Engineer: The target is a DUF552 domain-containing protein from Micromonospora.

Target sequence: MRVSPLEYQTATIDIVEALKQGRVVSIDFSAMQAYEAARLADFCNGLAVISGSWIFRMAENVIVITRES

Starting nanobody: QVQLVESGGGLVQTGGSLRLSCAASGRTSSIYNMGWFRQAPGKEREFVSSINLRRGVTFYANSVKGRFTISRDNAKNTVYLQMNSLKAEDTAVYYCAADPLPYILSALPSDYDYWGQGTQVTVSS

This is the structural model for those sequences.
Amino acid sequence: MRVSPLEYQTATIDIVEALKQGRVVSIDFSAMQAYEAARLADFCNGLAVISGSWIFRMAENVIVITRES
Amino acid sequence: QVQLVESGGGLVQTGGSLRLSCAASGRTSSIYNMGWFRQAPGKEREFVSSINLRRGVTFYANSVKGRFTISRDNAKNTVYLQMNSLKAEDTAVYYCAADPLPYILSALPSDYDYWGQGTQVTVSS
């Protein structure tokens, strides 16, 4: 699943649902305002901790989240 | 404070193999990931591979997948980069790096707190 969100709240819902389904999520922050992107990155970090997921940071504004098998 | 020391660089022919080592010392409990970057003359430092020291999860640049393998020996606080099927474009100074990010493997140099001095790898045709 690939997302390029504009706003924090909608992105968090989509990311959580995709991870619950066991999908790999690619997130491109480049269209977000800096404040919104920072909030979403912090959310993803916390989500990875609680869900046993890994974050691969591919570029300054691109991460991939996947559950540990 | 963590110190990183690379070894194993050298001159090798195209198609050959080389194994790099990076030994960590100091406050090694403060690092979670170790990895390799490389820099060719006139180019920016680029990500090669990284490994999480706790769980062994690995991350590879697309340009090295299938040819390079990163591994760890936690008893020695050392990571290795096995480089196979070497090409001329692999010629670079290889730098070991470490970061404290427990669930993130990063391709960005700015995420890494500690760096070694580098070891030269030269691939001749």
């Amino acid at each position: 699943m690939r997302v390029s969100p504009l706003e924090y709240q909608t992105a968090t819902i989509d990311i959580v649902e995709a991870l619950k389904q066991g999908r790999v999520v690619s997130i491109d922050f480049s269209a977000m305002q800096a404040y919104e992107a920072a909030r979403l990155a912090d959310f993803c970090n916390g989500l990875a901790v609680i869900s046993g997921s890994w974050i691969f940071r591919m570029a300054e504004n691109v991460i991939v989240i996947t559950r540990e098998s | 404070q963590v110190q990183l020391v690379e070894s194993g660089g050298g001159l090798v022919q195209t198609g050959g193999s080389l194994r790099l080592s990076c030994a960590a010392s100091g406050r090694t409990s403060s690092i979670y990931n170790m990895g390799w970057f490389r820099q060719a003359p006139g180019k920016e430092r680029e990500f090669v591979s990284s490994i999480n020291l706790r769980r062994g999860v690995t991350f590879y640049a697309n340009s090295v997948k299938g040819r390079f393998t990163i591994s760890r020996d936690n008893a020695k606080n050392t990571v290795y980069l096995q480089m196979n099927s070497l090409k001329a474009e692999d010629t670079a100074v290889y730098y070991c790096a470490a970061d404290p990010l427990p669930y993130i493997l990063s391709a960005l140099p700015s995420d890494y707190d500690y760096w070694g001095q580098g070891t030269q790898v030269t691939v001749s045709s």

Nothing here is measured in a lab; every structure and every effect is a computed prediction.

Engineer: Numbering sequentially along each chain, take p.Val57Met in the binder's CDR2, where valine rests against the target's Trp54 and Phe56. Which way is affinity predicted to shift?

Analyst: Downward; affinity likely drops. Methionine keeps Trp54 but loses Phe56, so a compact, branched side chain probably fits these rings better than a long, flexible one.

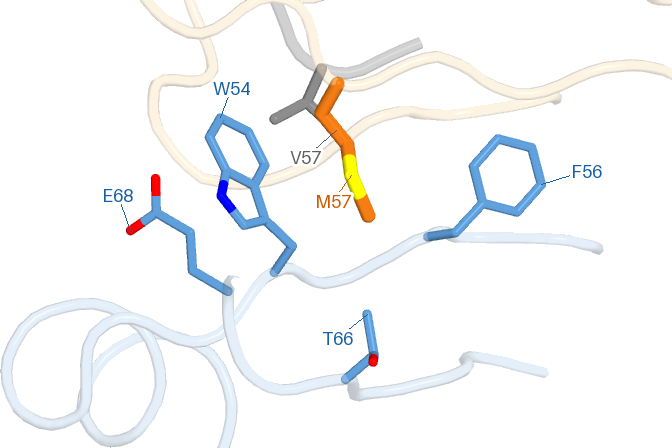
The p.Val57Met edit near target Trp54, Phe56, Thr66 and Glu68, with the old side chain gray, the new one orange and target residues blue. The close-ups each come from a single predicted structure, whose polar contacts are dashed; the text goes by what most predictions agree on, which may be fewer bonds.

Engineer: If p.Val57Ala, at that same spot against Trp54 and Phe56, were the only difference from the parent sequence, would predicted binding remain the same?

Analyst: No, it would decrease sharply. Alanine also touches only Trp54, and is probably too small to cover the hydrophobic surface that valine buries.

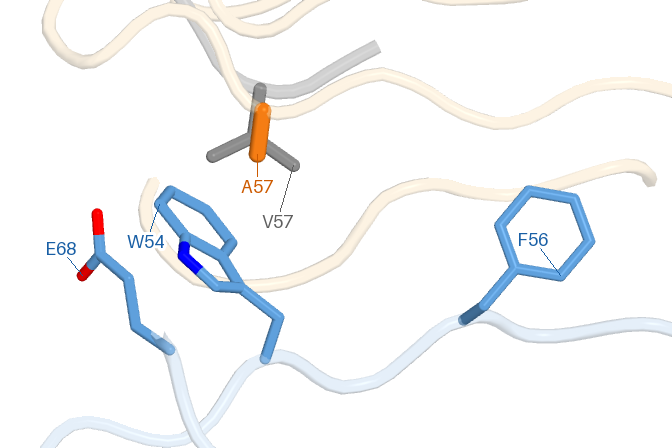
The p.Val57Ala edit with target Trp54, Phe56 and Glu68.

Engineer: In CDR3, the binder's Tyr103 contacts target Val49 and forms a backbone hydrogen bond with Ile55. Is modelled binding gained or reduced with p.Tyr103His?

Analyst: Gained, and this mutant becomes the parent sequence. Histidine keeps those interactions, adds contact with target Ala48 and Trp54, and hydrogen-bonds to the backbone of Ser53. The smaller polar ring seems to settle more closely between the target's helix and strand.

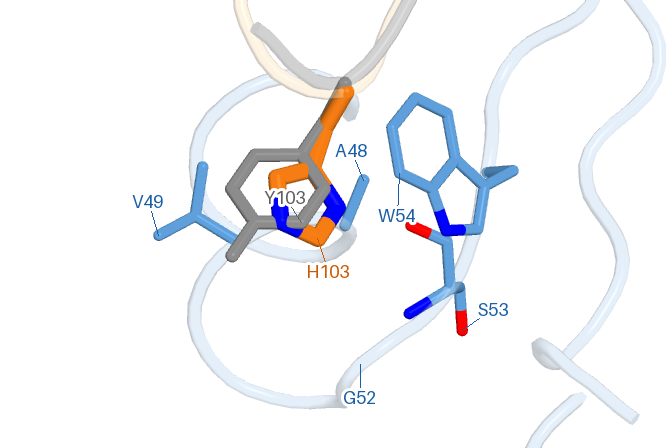
The p.Tyr103His edit with target Ala48, Val49, Gly52, Ser53 and Trp54.

Engineer: The binder's Leu108, also in CDR3, lies against target Arg57, Ala59 and Glu60. Is p.Leu108Asp expected to make it stickier?

Analyst: No, far less sticky in the prediction. Aspartate only grazes Arg57 and Glu60 and loses Ala59. It probably gives up useful nonpolar contact while bringing a negative charge near Glu60.

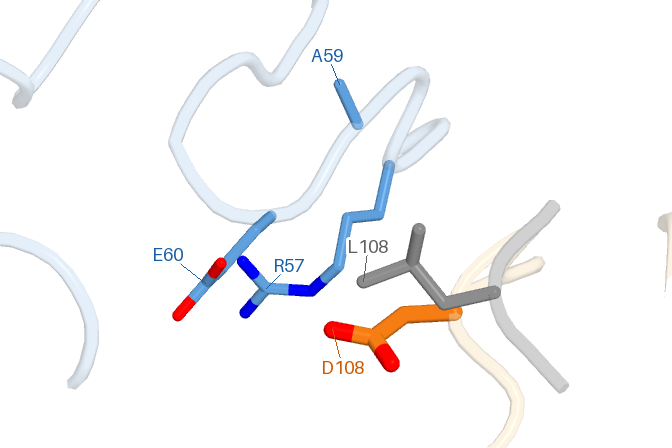
The p.Leu108Asp edit with target Arg57, Ala59 and Glu60.

Engineer: Ser106 in CDR3 just brushes the target's Arg57. Does p.Ser106Asp strengthen the predicted hold?

Analyst: No, predicted binding gets much weaker. The mutant cannot be placed reliably on the target, so there are no contacts to interpret. A nearby arginine evidently does not guarantee that an acid will help.

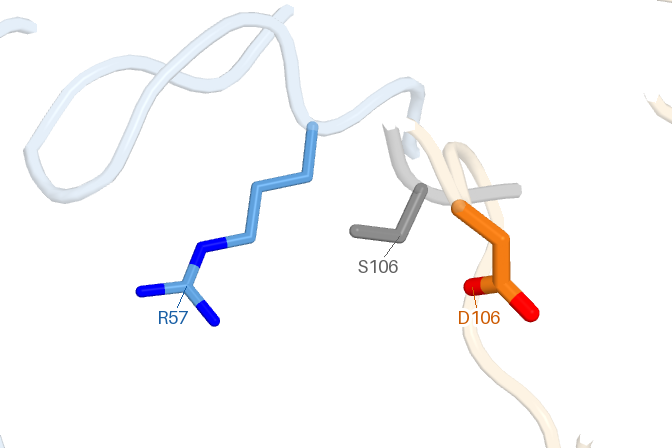
The p.Ser106Asp mutant laid onto the earlier design's pose, with target Arg57.

Engineer: Leu105 in CDR3 touches target Trp54 and Phe56, and its backbone hydrogen-bonds with Ile55 and Arg57. Predict the direction of affinity with p.Leu105Tyr.

Analyst: Downward; affinity likely drops steeply. No dependable binding arrangement emerges. With its backbone paired to the target's strand, this position may have little freedom to make room for a bulky ring.

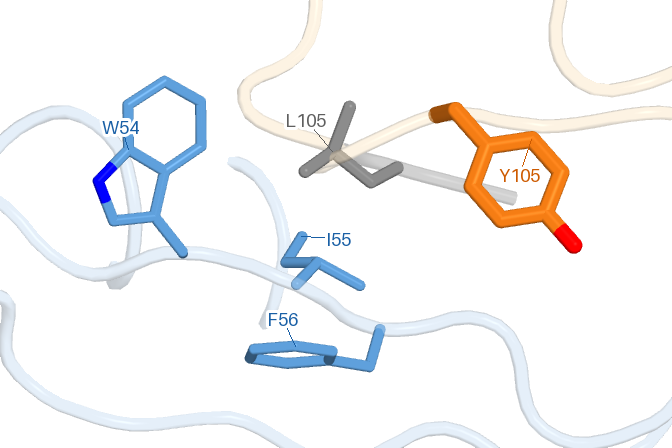
The p.Leu105Tyr edit with target Trp54, Ile55 and Phe56.

Engineer: Tyr32 in the binder's CDR1 has no consistent contact with the target. With p.Tyr32Asp as the only change, would computed binding stay the same?

Analyst: No, it would increase, and the edit joins p.Tyr103His in the parent sequence. Aspartate makes no lasting target contact either, so contacts don't explain the gain. An indirect effect on loop shape or charge is possible.

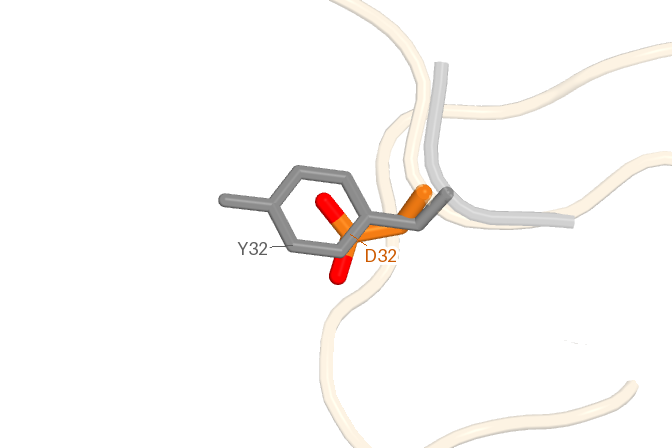
The p.Tyr32Asp edit, with no target residue close enough to draw.

Engineer: Ile104 in CDR3 leans on the target's Ile55. Is predicted binding gained or reduced with p.Ile104Gly?

Analyst: Greatly reduced. Glycine only skims target Trp54 and Ile55, and the binder's Leu105 loses Trp54, although its Ala107 picks up Met58. Removing the side chain probably costs hydrophobic contact and loosens the stretch that pairs with the target's strand.

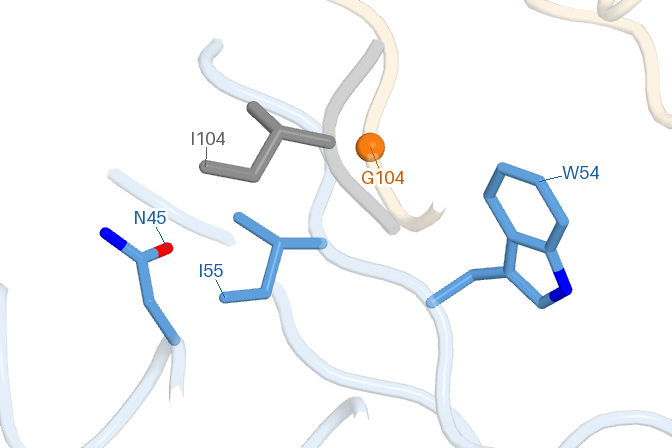
The p.Ile104Gly edit with target Asn45, Trp54 and Ile55.

Engineer: Back to the binder's Leu105, which sits against target Trp54 and Phe56. Does p.Leu105Phe make the modelled binder stickier?

Analyst: No, much less sticky. Phenylalanine keeps those contacts and the backbone bonds, but elsewhere the binder's Val57 loses target Phe56, Phe59 loses Met58, and His103 loses Ala48. The ring may wedge the surfaces apart. Together with the tyrosine result, this suggests that bulk is the problem, with or without a hydroxyl.

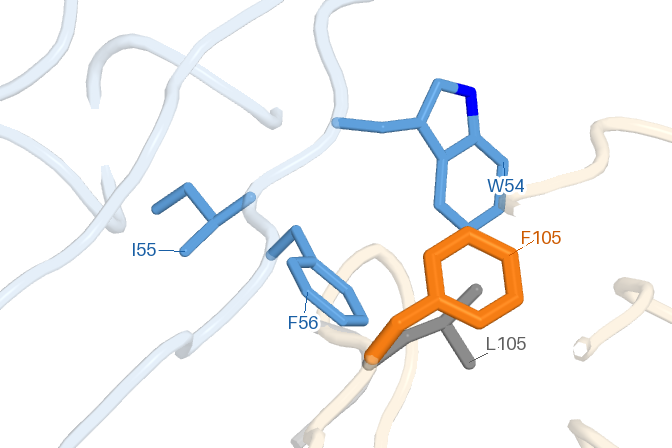
The p.Leu105Phe edit with target Trp54, Ile55 and Phe56.

Engineer: Asn52 in CDR2 lies against the target's Trp54. Is p.Asn52Leu predicted to strengthen the hold?

Analyst: No, binding is expected to get far weaker. The mutant's position on the target is too uncertain to read contacts from. Leucine might seem a natural partner for tryptophan, but asparagine's shape or polarity may help support the loop.

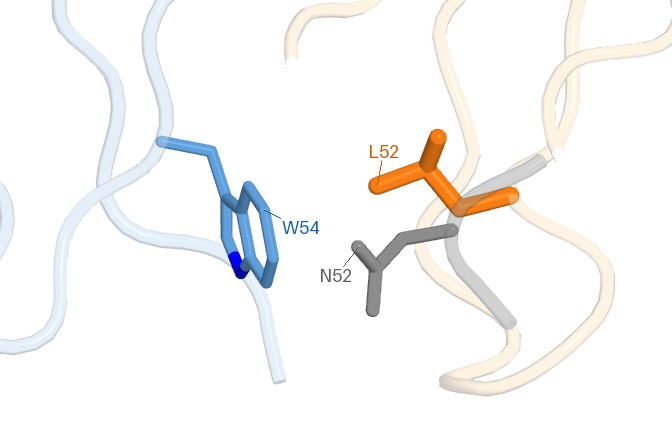
The p.Asn52Leu edit with target Trp54.

Engineer: Pro102 in CDR3 makes no persistent target contact. Which way does p.Pro102Arg move predicted affinity?

Analyst: Upward; affinity likely rises, and the parent sequence takes on this edit too. Arginine has no stable target partner, but the binder's Ala107 regains the contact with target Met58 that it had at the start. Replacing a rigid proline may let CDR3 settle differently, though the contacts don't establish a cause.

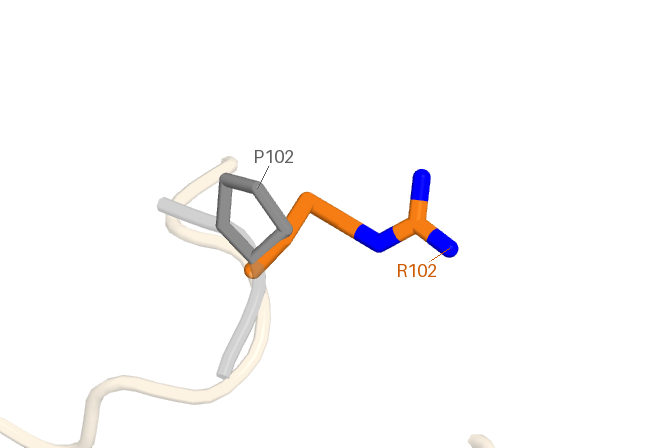
The p.Pro102Arg edit, with no target residue near enough to show.

Engineer: Phe59 in CDR2 spans the target's Phe56, Arg57 and Met58. If p.Phe59Asn were the only difference, would predicted binding remain the same?

Analyst: No, it would decrease. Asparagine retains only Phe56. The binder's Ala107 also loses Met58, and its Val57 loses a contact it has acquired with target Glu68. A small polar group probably cannot cover the surface that the ring does.

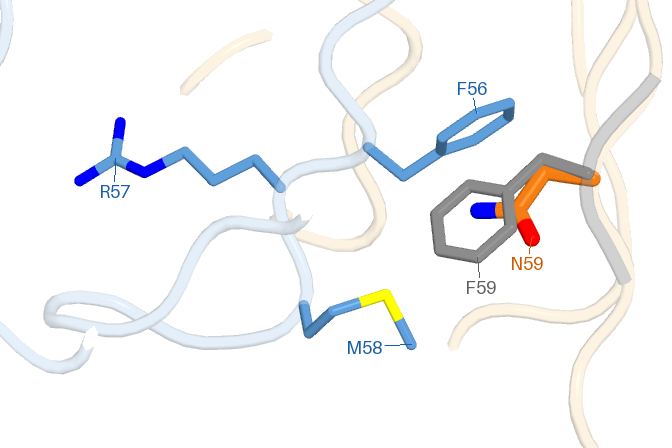
The p.Phe59Asn edit with target Phe56, Arg57 and Met58.

Engineer: In the parent sequence, the binder's Val57 touches target Trp54, Phe56 and Glu68. Is computed binding gained or reduced with p.Val57Lys?

Analyst: Reduced, by a wide margin. Lysine touches only Trp54 and forms no salt bridge with Glu68. The binder's His103 also loses Trp54, and Leu108 loses Glu60. Methionine, alanine and lysine all give up Phe56, which suggests that valine's shape matters here.

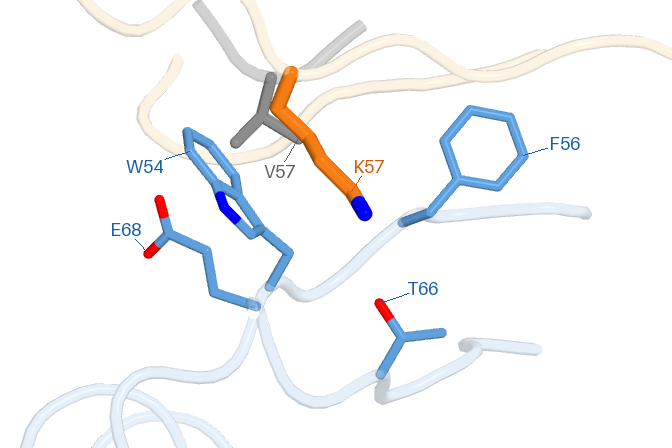
The p.Val57Lys edit with target Trp54, Phe56, Thr66 and Glu68.

Engineer: The binder's His103 contacts target Ala48, Val49 and Trp54 and hydrogen-bonds to the backbones of Ser53 and Ile55. Is p.His103Val predicted to be stickier?

Analyst: No, far less sticky. Valine makes only glancing contact with target Asn45 and Trp54, the hydrogen bonds disappear, and the binder's Val57 loses Glu68. This site seems to prefer a ring, with histidine offering a better size and bonding geometry than tyrosine.

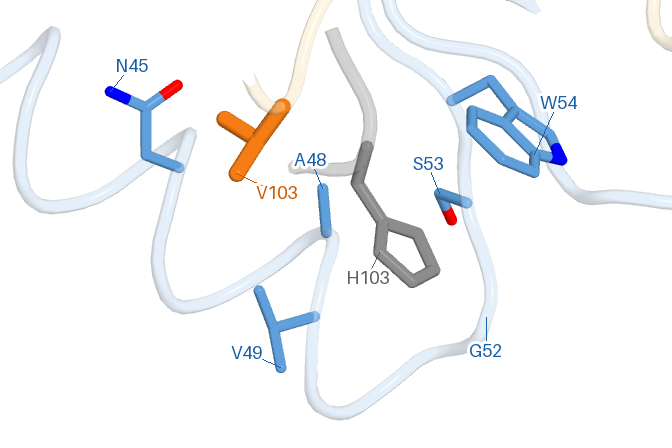
The p.His103Val edit with target Asn45, Ala48, Val49, Gly52, Ser53 and Trp54.

Engineer: Asp111 in CDR3 forms a salt bridge with the target's Arg57. Does p.Asp111Tyr strengthen the modelled hold?

Analyst: No, modelled binding gets much weaker. Tyrosine hydrogen-bonds to that arginine, and the binder's Ser106 now rests against it, while Leu108 loses target Glu60. A neutral hydrogen bond apparently does not make up for the charge pair.

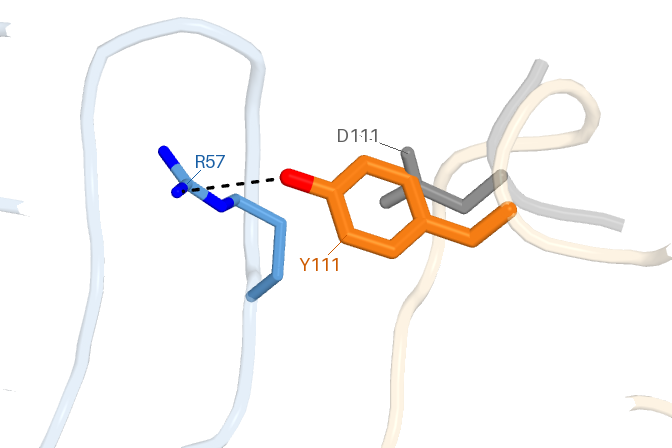
The p.Asp111Tyr edit with target Arg57.

Engineer: Return to the binder's Phe59, lying across target Phe56, Arg57 and Met58. Predict the direction of affinity with p.Phe59Leu.

Analyst: Downward; affinity likely drops. Leucine keeps Phe56 and Met58 but, like asparagine, loses Arg57, and the binder's Val57 again loses Glu68. Being hydrophobic seems insufficient without the ring's breadth.

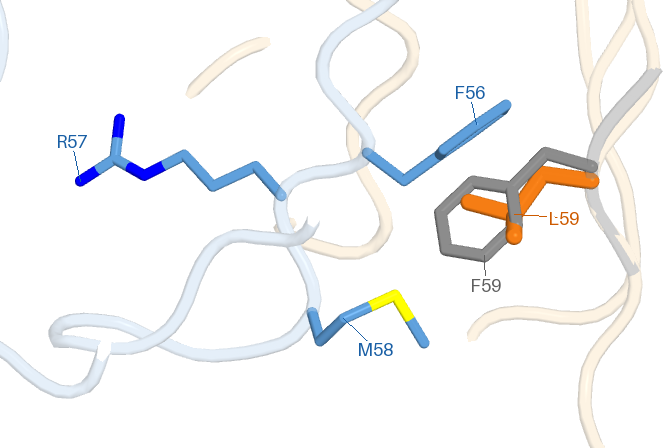
The p.Phe59Leu edit with target Phe56, Arg57 and Met58.

Engineer: Consider p.Ser106Glu, where the binder's serine lightly touches target Arg57. If that were the only difference, would predicted binding remain the same?

Analyst: No, it would decrease greatly. As with aspartate, no trustworthy arrangement is found, so the longer reach doesn't help. Either acid might crowd the loop or repel the binder's Asp111, which already pairs with that arginine, but this is conjecture.

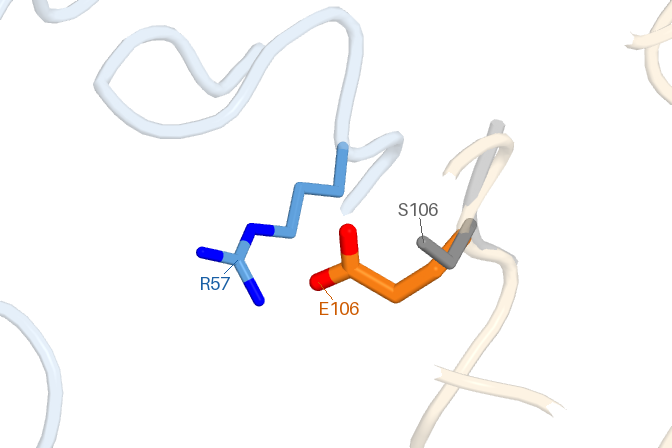
The p.Ser106Glu mutant laid onto the earlier design's pose, with target Arg57.

Engineer: Which design comes out best overall?

Analyst: The one carrying p.Tyr32Asp, p.Pro102Arg and p.Tyr103His. It is predicted to bind far better than the starting nanobody, and its interface is modelled with confidence.

Final sequence: QVQLVESGGGLVQTGGSLRLSCAASGRTSSIDNMGWFRQAPGKEREFVSSINLRRGVTFYANSVKGRFTISRDNAKNTVYLQMNSLKAEDTAVYYCAADPLRHILSALPSDYDYWGQGTQVTVSS

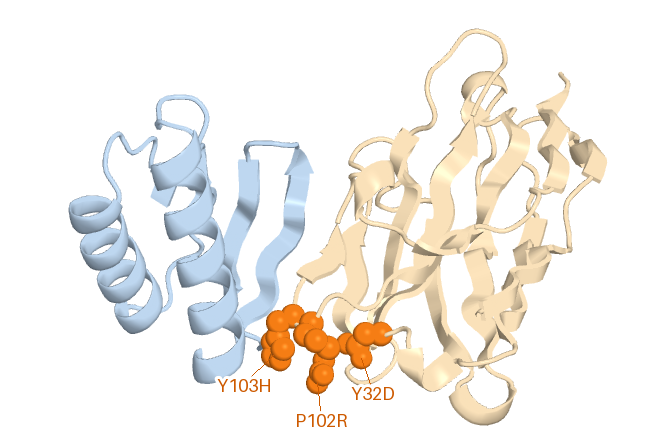
The whole final complex, with the target pale blue, the binder pale orange and side chains that differ from the start as orange spheres.

Engineer: What does this target want from a binder?

Analyst: The predictions favor a CDR3 that pairs with the target's strand, through backbone hydrogen bonds from binder His103, Leu105 and Ala107 to target Ile55 and Arg57. Along that loop, they favor histidine at 103 beside the helix, and aliphatic side chains at Ile104, Leu105 and Leu108. The acid at Asp111 supplies a salt bridge to target Arg57.

In CDR2, they favor Asn52 against target Trp54, compact Val57 against Trp54 and Phe56, and aromatic Phe59 across Phe56, Arg57 and Met58. The binder's Arg55 touches Trp54 and forms a salt bridge with Glu68, though no mutant tests it. Asp32 and Arg102 are favored too, apparently indirectly.

In the binder, the predictions argue against aromatic bulk at 105, acids at 106 or 108, leucine at 52, longer or shorter side chains at 57, smaller ones at 59 or 104, and giving up the ring at 103 or the charge at 111.